Side-chain replacements in a minibinder against a phycobilisome protein

The chemical problem at this site is to cover a largely helical surface on which leucine, valine and tyrosine side chains lie among charged groups. A binder has to bury the nonpolar parts without stranding a charge away from water. The target is a phycobilisome protein from Cyanophyceae, possibly a single domain of it, and the binder is a 65-residue minibinder that faces it with helices 2 and 3.

Target sequence: MNTLLDRYIREADGRYLTDSELGMLDTYVSTYSTRMQAYNILQEKSESFILEALKRLSQTDAQTVRQHKDKCIRDMVYVMRAIAVAVLRDDEQAFRDELLLWLQNILSALHKEKQSSRAYQLLQNVVSEEMPGESAKLVNYYLGEFIAALTSGLS

Starting binder: MTEEEELQEEAERLEESFDPPEVVEHLRRMLARMRRSNGGSPEIIRVFRRLLGKFIRFIEEMEQQ

Predicted complex (target, then binder):
């Protein structure tokens, strides 16, 4: 559940809702079908998307993929599950908060931002090819946020 | 029966016979009514919050699977 939206629902008891609050609620409700479709596709197919992205990465960075394949899969599965939940809940802020904490722990241990960024960019391409357009846009928005955080570090 | 009374009765039915596509459509109808009435009456807001709350719990249960 979107944290700001949840607050508006709790705080609106006994008062009129503003146009802004009504607009946010309408967006949340009207986008449900697309968000559920994206969630369901990722629950079913996210690992296959990851494997295809890694297959493409191995065409230019075969040694890196060979050395780290199992870890890359585990990390990417975690990220895609976090994205699926964020899409379903329509809660970008919770995604950023959880993601930044996770990245801080991972980056301090690994220092592999450049190669990870390319893997996730290839994953965006696979998502664009394999998912319905509206669902793909939602997923790729969050992947873009993750890539941006990964390449900038945790400033 | 007023429009708000009709919206309230249907929301109560949907709480009992919960069907997500119908709930989504009805939540949108209630929002449209509240926009026309400058935020809605306290009664329609209360009924809206109850149905929306049930929908949110449904979403939370889905994500835990």
């Amino acid at each position: 559940m979107n944290t700001l939206l949840d607050r508006y629902i709790r705080e609106a008891d006994g008062r009129y809702l503003t146009d802004s609050e009504l607009g946010m609620l309408d967006t949340y409700v009207s986008t449900y079908s697309t968000r559920m479709q994206a969630y369901n596709i990722l629950q079913e197919k996210s690992e296959s998307f990851i494997l295809e992205a890694l297959k493409r990465l191995s065409q230019t960075d075969a040694q890196t993929v060979r050395q780290h394949k199992d870890k890359c899969i585990r990390d990417m599965v975690y990220v895609m599950r976090a994205i699926a939940v964020a899409v379903l809940r329509d809660d970008e802020q919770a995604f950023r908060d959880e993601l930044l904490l996770w990245l801080q722990n991972i980056l301090s241990a690994l220092h592999k931002e450049k190669q990870s960024s390319r893997a996730y960019q290839l994953l965006q391409n696979v998502v664009s090819e394999e998912m319905p357009g509206e669902s793909a846009k939602l997923v790729n928005y969050y992947l873009g946020e993750f890539i941006a955080a990964l390449t900038s570090g945790l400033s | 029966m007023t429009e708000e009374e009709e919206l309230q009765e249907e929301a109560e039915r949907l709480e009992e016979s919960f069907d997500p596509p119908e709930v989504v459509e009805h939540l949108r109808r209630m929002l449209a009514r509240m926009r026309r009435s400058n935020g809605g009456s306290p009664e329609i807001i209360r009924v809206f919050r109850r149905l929306l709350g049930k929908f949110i719990r449904f979403i939370e249960e889905m994500e835990q699977q």

All structures and binding effects here are computed, and would need confirming by experiment. Each candidate is built from, and compared with, the best design so far, called the incumbent. Replacements always refer to the binder.

The first candidate is L31W, in helix 2, where the leucine rests against L25, D26 and V29 of the target. Computed binding goes down sharply. The binder can no longer be placed reliably, probably because the broad, rigid indole does not fit the space a leucine occupies.

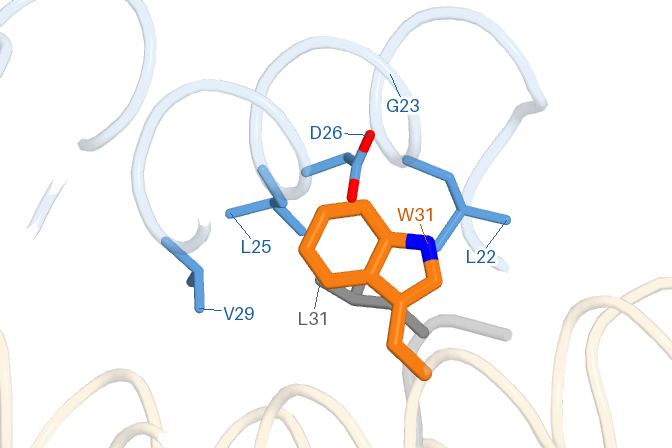
L31W near target L22, L25, D26 and V29, with the old side chain in gray, the new in orange and target residues in blue. These views use one predicted model apiece and draw its polar contacts as dashes; the discussion ignores those that don't recur across predictions.

R35F replaces a helix 2 arginine that lies against target L22. The candidate scores below the incumbent. The phenyl ring keeps that contact and also meets target D26, but it offers a carboxylate no polar partner. With target D19 also nearby, a positive charge probably suits this spot better.

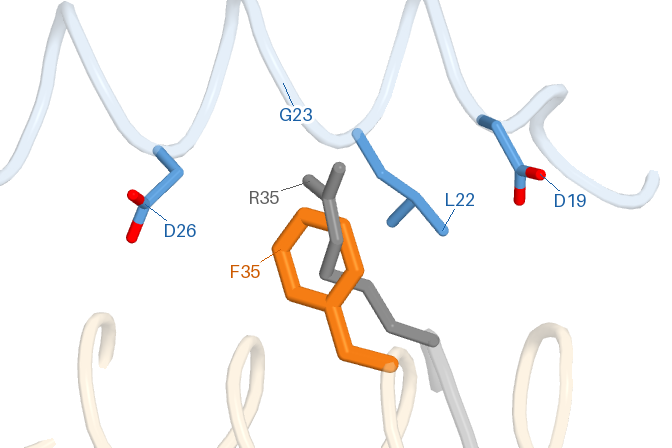
R35F beside target D19, L22 and D26.

In helix 3, R49M removes an arginine that forms a salt bridge with target D13 and a hydrogen bond to the backbone of target I9. The predicted effect is neutral. Methionine settles against target Y8 and I9, while binder I45 reaches target L17, so nonpolar contact may offset the lost polar bonds. The incumbent keeps R49.

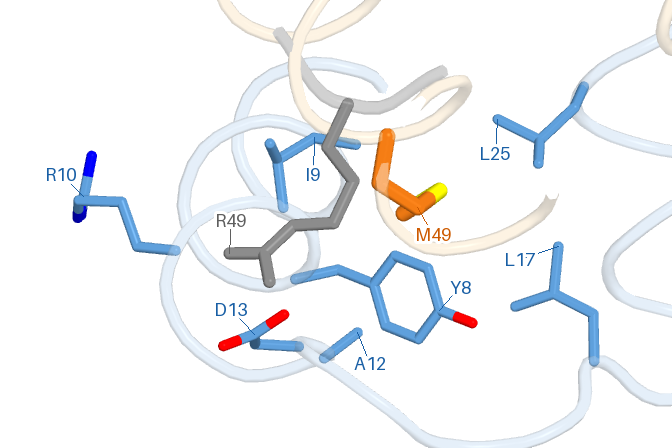
R49M with target Y8, I9, D13 and L17.

L52R alters a helix 3 leucine in contact with target I9. The modelled interface deteriorates severely, and no dependable binding arrangement emerges. A likely cause is the cost of taking a long, charged side chain out of water and into nonpolar surroundings.

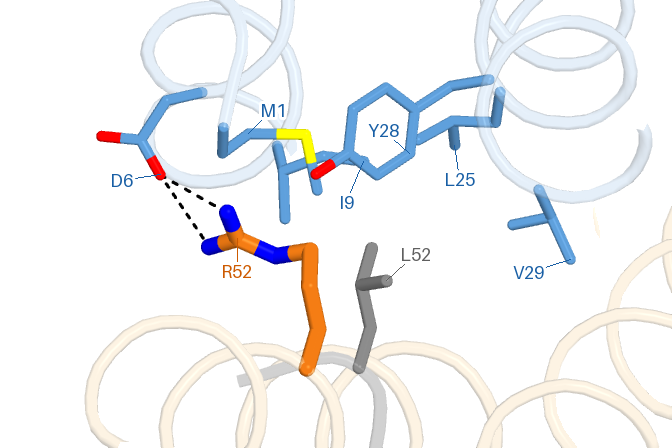
L52R among target I9, L25, Y28 and V29.

I45Y changes the helix 3 isoleucine that touches Y16 in a target loop. Predicted affinity is higher, and I45Y is carried forward. The tyrosine spans target Y16 and L17, the backbone of binder G40 hydrogen-bonds to target Y16, and binder R35 pairs with target D19. The larger ring appears to cover the loop more fully and may help seat its neighbors.

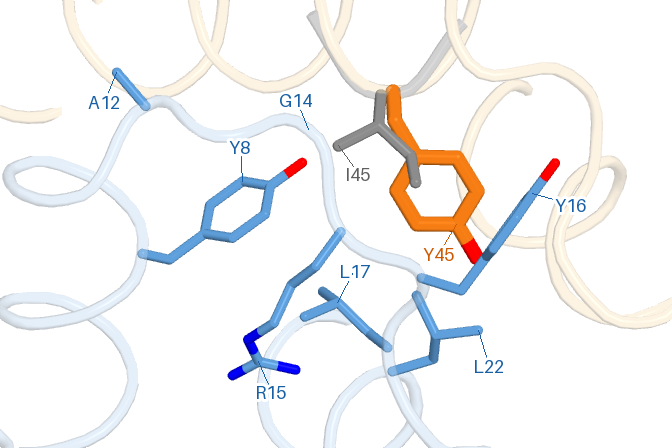
I45Y alongside target R15, Y16 and L17.

R35Y is made on this new incumbent, whose arginine both touches target L22 and pairs with target D19. Computed binding goes down. Tyrosine stays against target L22 and hydrogen-bonds to the backbone there and at G23, but the salt bridge is gone. Elsewhere, binder M34 leaves target L22 and binder E60 approaches the similarly charged target D6. Neutral hydrogen bonds seem a poor substitute for the charge.

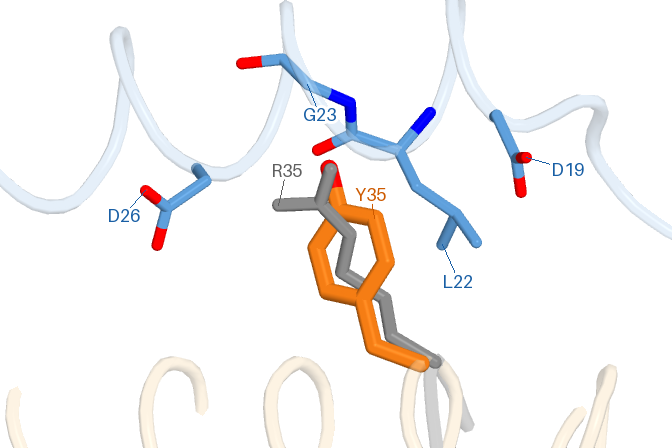
R35Y with target D19, L22, G23 and D26.

M34V shortens a helix 2 methionine lying against target L22. The modelled interface improves, so the valine is retained. It keeps the same contact, while binder Y45 gains hydrogen bonds to the target backbone at R15 and L17, and binder L31 touches target V29. Some contacts lapse, including the salt bridge from binder R28 to target D26. A compact side chain may let the binder sit better, although the local contacts do not explain the gain.

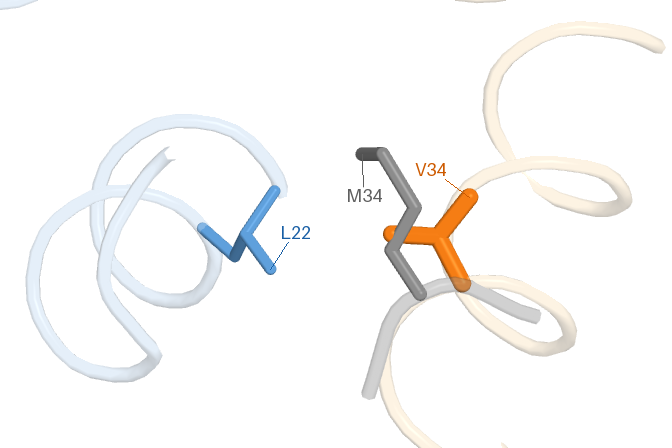
M34V next to target L22.

L31I rebranches the leucine that now contacts target L22, L25, D26 and V29. The candidate scores level with the incumbent and is not adopted. Isoleucine misses target V29 but holds the rest, with gains and losses elsewhere. Set beside the tryptophan result, this suggests that size matters more here than exact branching.

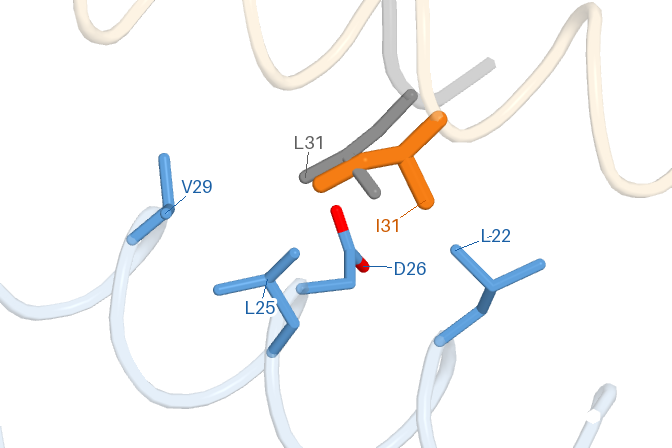
L31I facing target L22, L25, D26 and V29.

R35D reverses the charge of the arginine, which at this stage bridges to target D19 and D26 and touches L22. The predicted effect is strongly negative. Aspartate sits close to target D19, and binder L31 and F48 both lose target L22. Repulsion added to the loss of attraction would explain why this fares worse than either aromatic replacement.

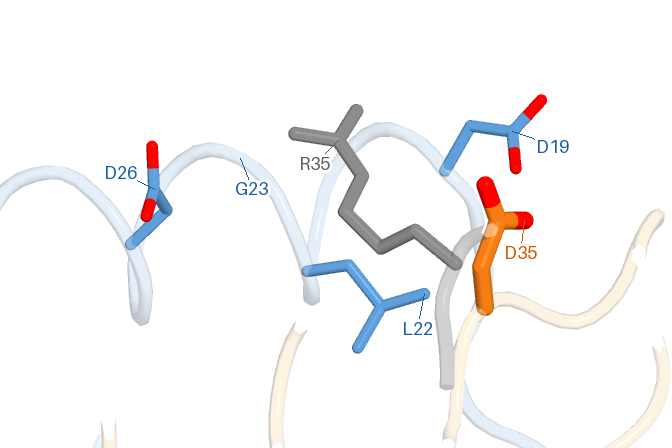
R35D near target D19, L22 and D26.

Near the end of helix 3, E63A removes a glutamate that contacts target V85 and forms a salt bridge with target R89. Computed binding goes up, and E63A joins the incumbent. Alanine still touches target R89, its backbone hydrogen-bonds to target R81, and binder E60 takes over the salt bridge. Binder R49 also engages target R15 and L17. The small side chain may allow a closer fit while the charge pairing survives.

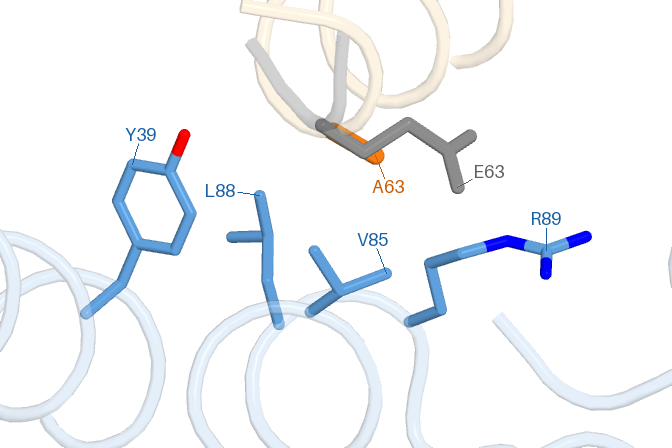
E63A with target V85, L88 and R89.

Q64Y changes the adjacent glutamine, which only grazes target R81. Predicted affinity is essentially unchanged, so Q64 stays. The tyrosine lies against target V85 and R89 and hydrogen-bonds to the latter. These additions bring no clear benefit, perhaps because the end of the helix is exposed and mobile.

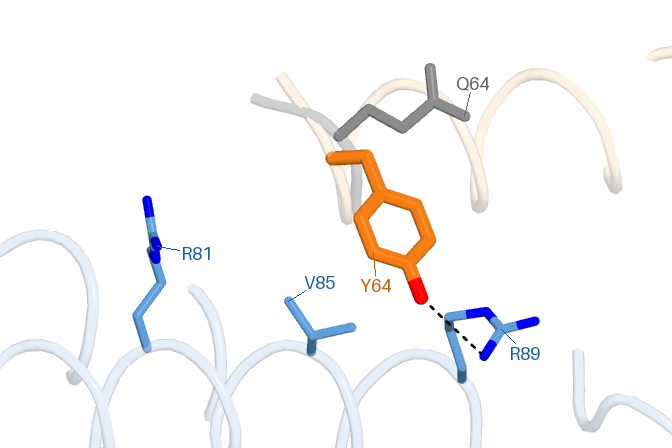
Q64Y beside target R81, V85 and R89.

F55Q replaces the helix 3 phenylalanine that meets target Y28 and Y32. The candidate scores far below the incumbent. Glutamine makes only glancing contact with target Y32, binder L31 loses target L22 and L25, and binder R35 loses its pairing with target D19. The nonpolar ring probably anchors the helix in a way that a smaller, polar amide cannot.

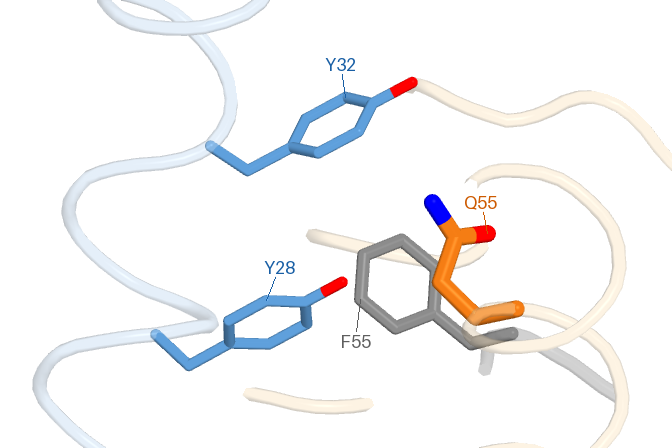
F55Q with target Y28 and Y32.

One turn along, I59F enlarges an isoleucine in contact with target Y32 and L88. Computed binding goes down steeply. The ring keeps those partners and adds target M36, but binder I56 parts from target I9, and binder R49 from target R15 and L17. The extra bulk may shift the helix, disturbing contacts along its length.

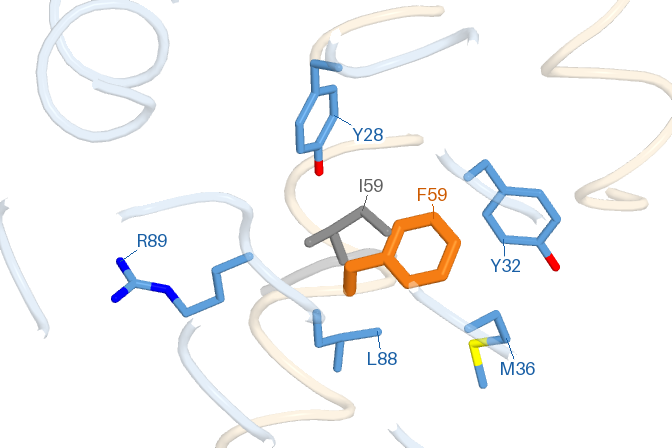
I59F among target Y32, M36 and L88.

F55Y adds a hydroxyl to the ring that rests against target Y28 and Y32. The predicted effect is negative. Tyrosine keeps both neighbors and hydrogen-bonds to the target's own R35, but binder F48 loses target L22, among other rearrangements. The new bond may not repay the cost of accommodating a polar group here.

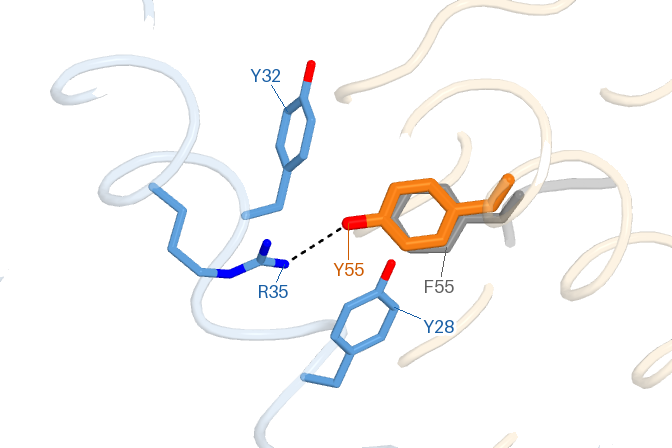
F55Y with target Y28, Y32 and R35.

Back in helix 2, V24L lengthens a valine that touches target V29 and Y32. Predicted affinity is lower. Leucine has the same partners, yet binder F55 loses target Y28, and binder R49 loses target R15 and L17. The longer side chain may nudge the binder out of position, though its own contacts show no defect.

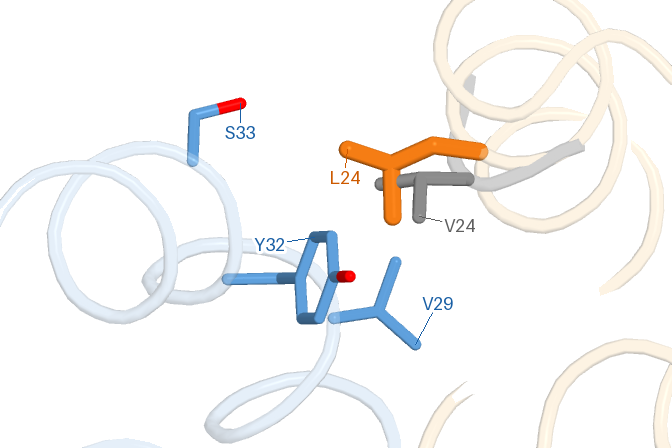
V24L against target V29 and Y32.

P42N replaces a helix 3 proline that only brushes target Y16. The modelled interface neither improves nor deteriorates, and the proline remains. Asparagine hydrogen-bonds to that tyrosine, but at the rim of a site such a bond probably does little more than replace one to water.

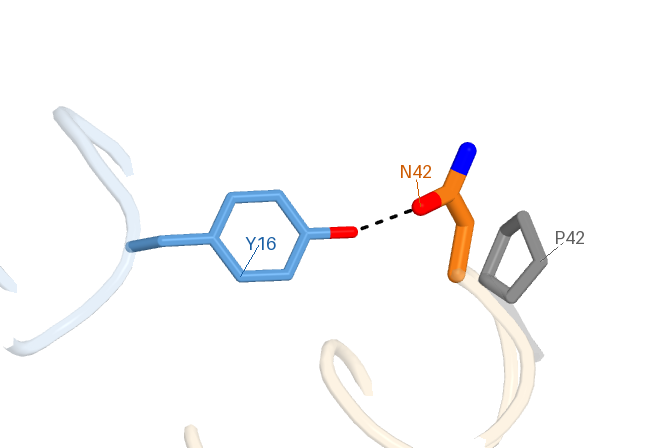
P42N next to target Y16.

R28I+F58M combines replacements in both helices: the arginine in helix 2 touches target V29, and the phenylalanine in helix 3 touches target M36. The pair scores above the incumbent, and both are carried forward. I28 meets target S30 and M58 meets target Y32. Binder P20 also reaches target Y32, and binder L27 and F55 reach target V29, although binder I56 loses target I9 and binder M62 loses side-chain contact with target Y39. Closer nonpolar packing around target V29 and Y32 is a plausible reason, but neither replacement can be credited alone.

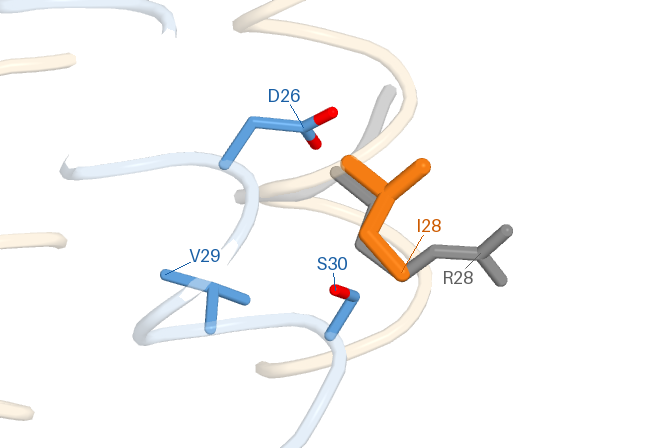
R28I, from the candidate R28I+F58M, with target D26, V29 and S30.

F55Y is tested again in this setting, where the phenylalanine contacts target Y28, V29 and Y32. The modelled interface deteriorates greatly. The binder adopts a different pose, in which the tyrosine has no consistent partner on the target. The altered packing may leave even less room for a hydroxyl than before.

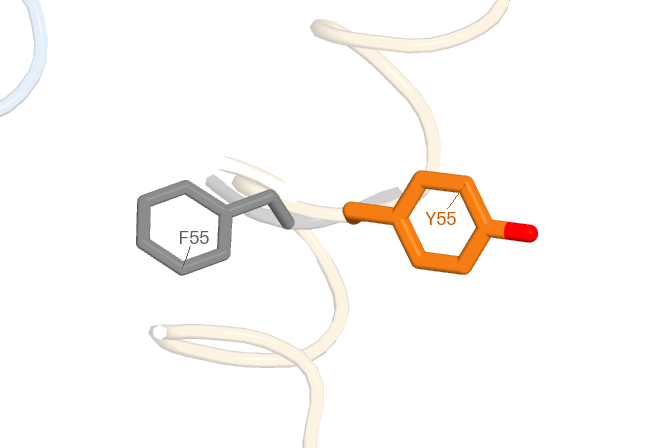
F55Y, with the previous binder superimposed on the new pose and no target residue near enough to be drawn.

L27I substitutes an isomer for the helix 2 leucine that lies against target V29. Predicted affinity is much lower. Isoleucine still touches target V29, but binder I28 moves from target S30 to V29, binder I56 loses target Y28, and binder M58 loses target Y32. Branching next to the backbone may upset the fit of the helices, although these shifts hardly account for so large a drop.

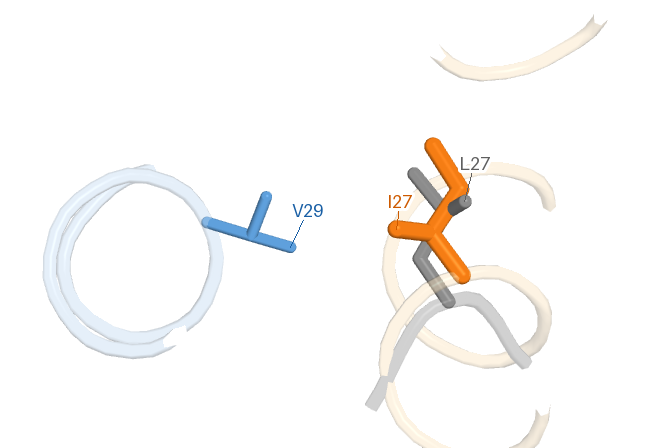
L27I beside target V29.

The best design overall is therefore R28I+M34V+I45Y+F58M+E63A. Its predicted affinity is much higher than that of the starting binder, and its interface is modelled with confidence.

Final binder: MTEEEELQEEAERLEESFDPPEVVEHLIRMLARVRRSNGGSPEIYRVFRRLLGKFIRMIEEMAQQ

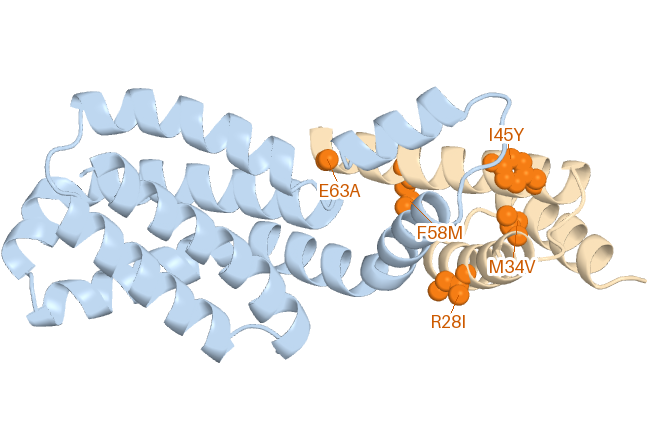
The final complex, with the target in pale blue, the binder in pale orange and side chains that differ from the start as orange spheres.

For this target, the predictions favor a closely fitted nonpolar core. Binder F55 and I59 cover target Y28 and Y32, with a plain phenyl ring preferred at 55 and an aliphatic side chain at 59. Valine at 24 and leucine at 27 suit target V29. Around target L22 and L25, the favored binder residues are leucine or isoleucine at 31, valine at 34 and leucine at 52. I28 and M58 are supported only as a pair.

At the margins, the predictions favor arginine at binder position 35 beside target D19 and D26, tyrosine at 45 against the target loop at Y16 and L17, and alanine at 63, with binder E60 pairing with target R89. The replacements tried at 42, 49 and 64 make little computed difference. They argue against extra bulk at binder positions 24, 31 and 59, altered branching at 27, charge at 52, polar groups at 55, and aromatic or especially acidic side chains at 35. In these models, an added contact is of little value unless the surrounding fit is preserved.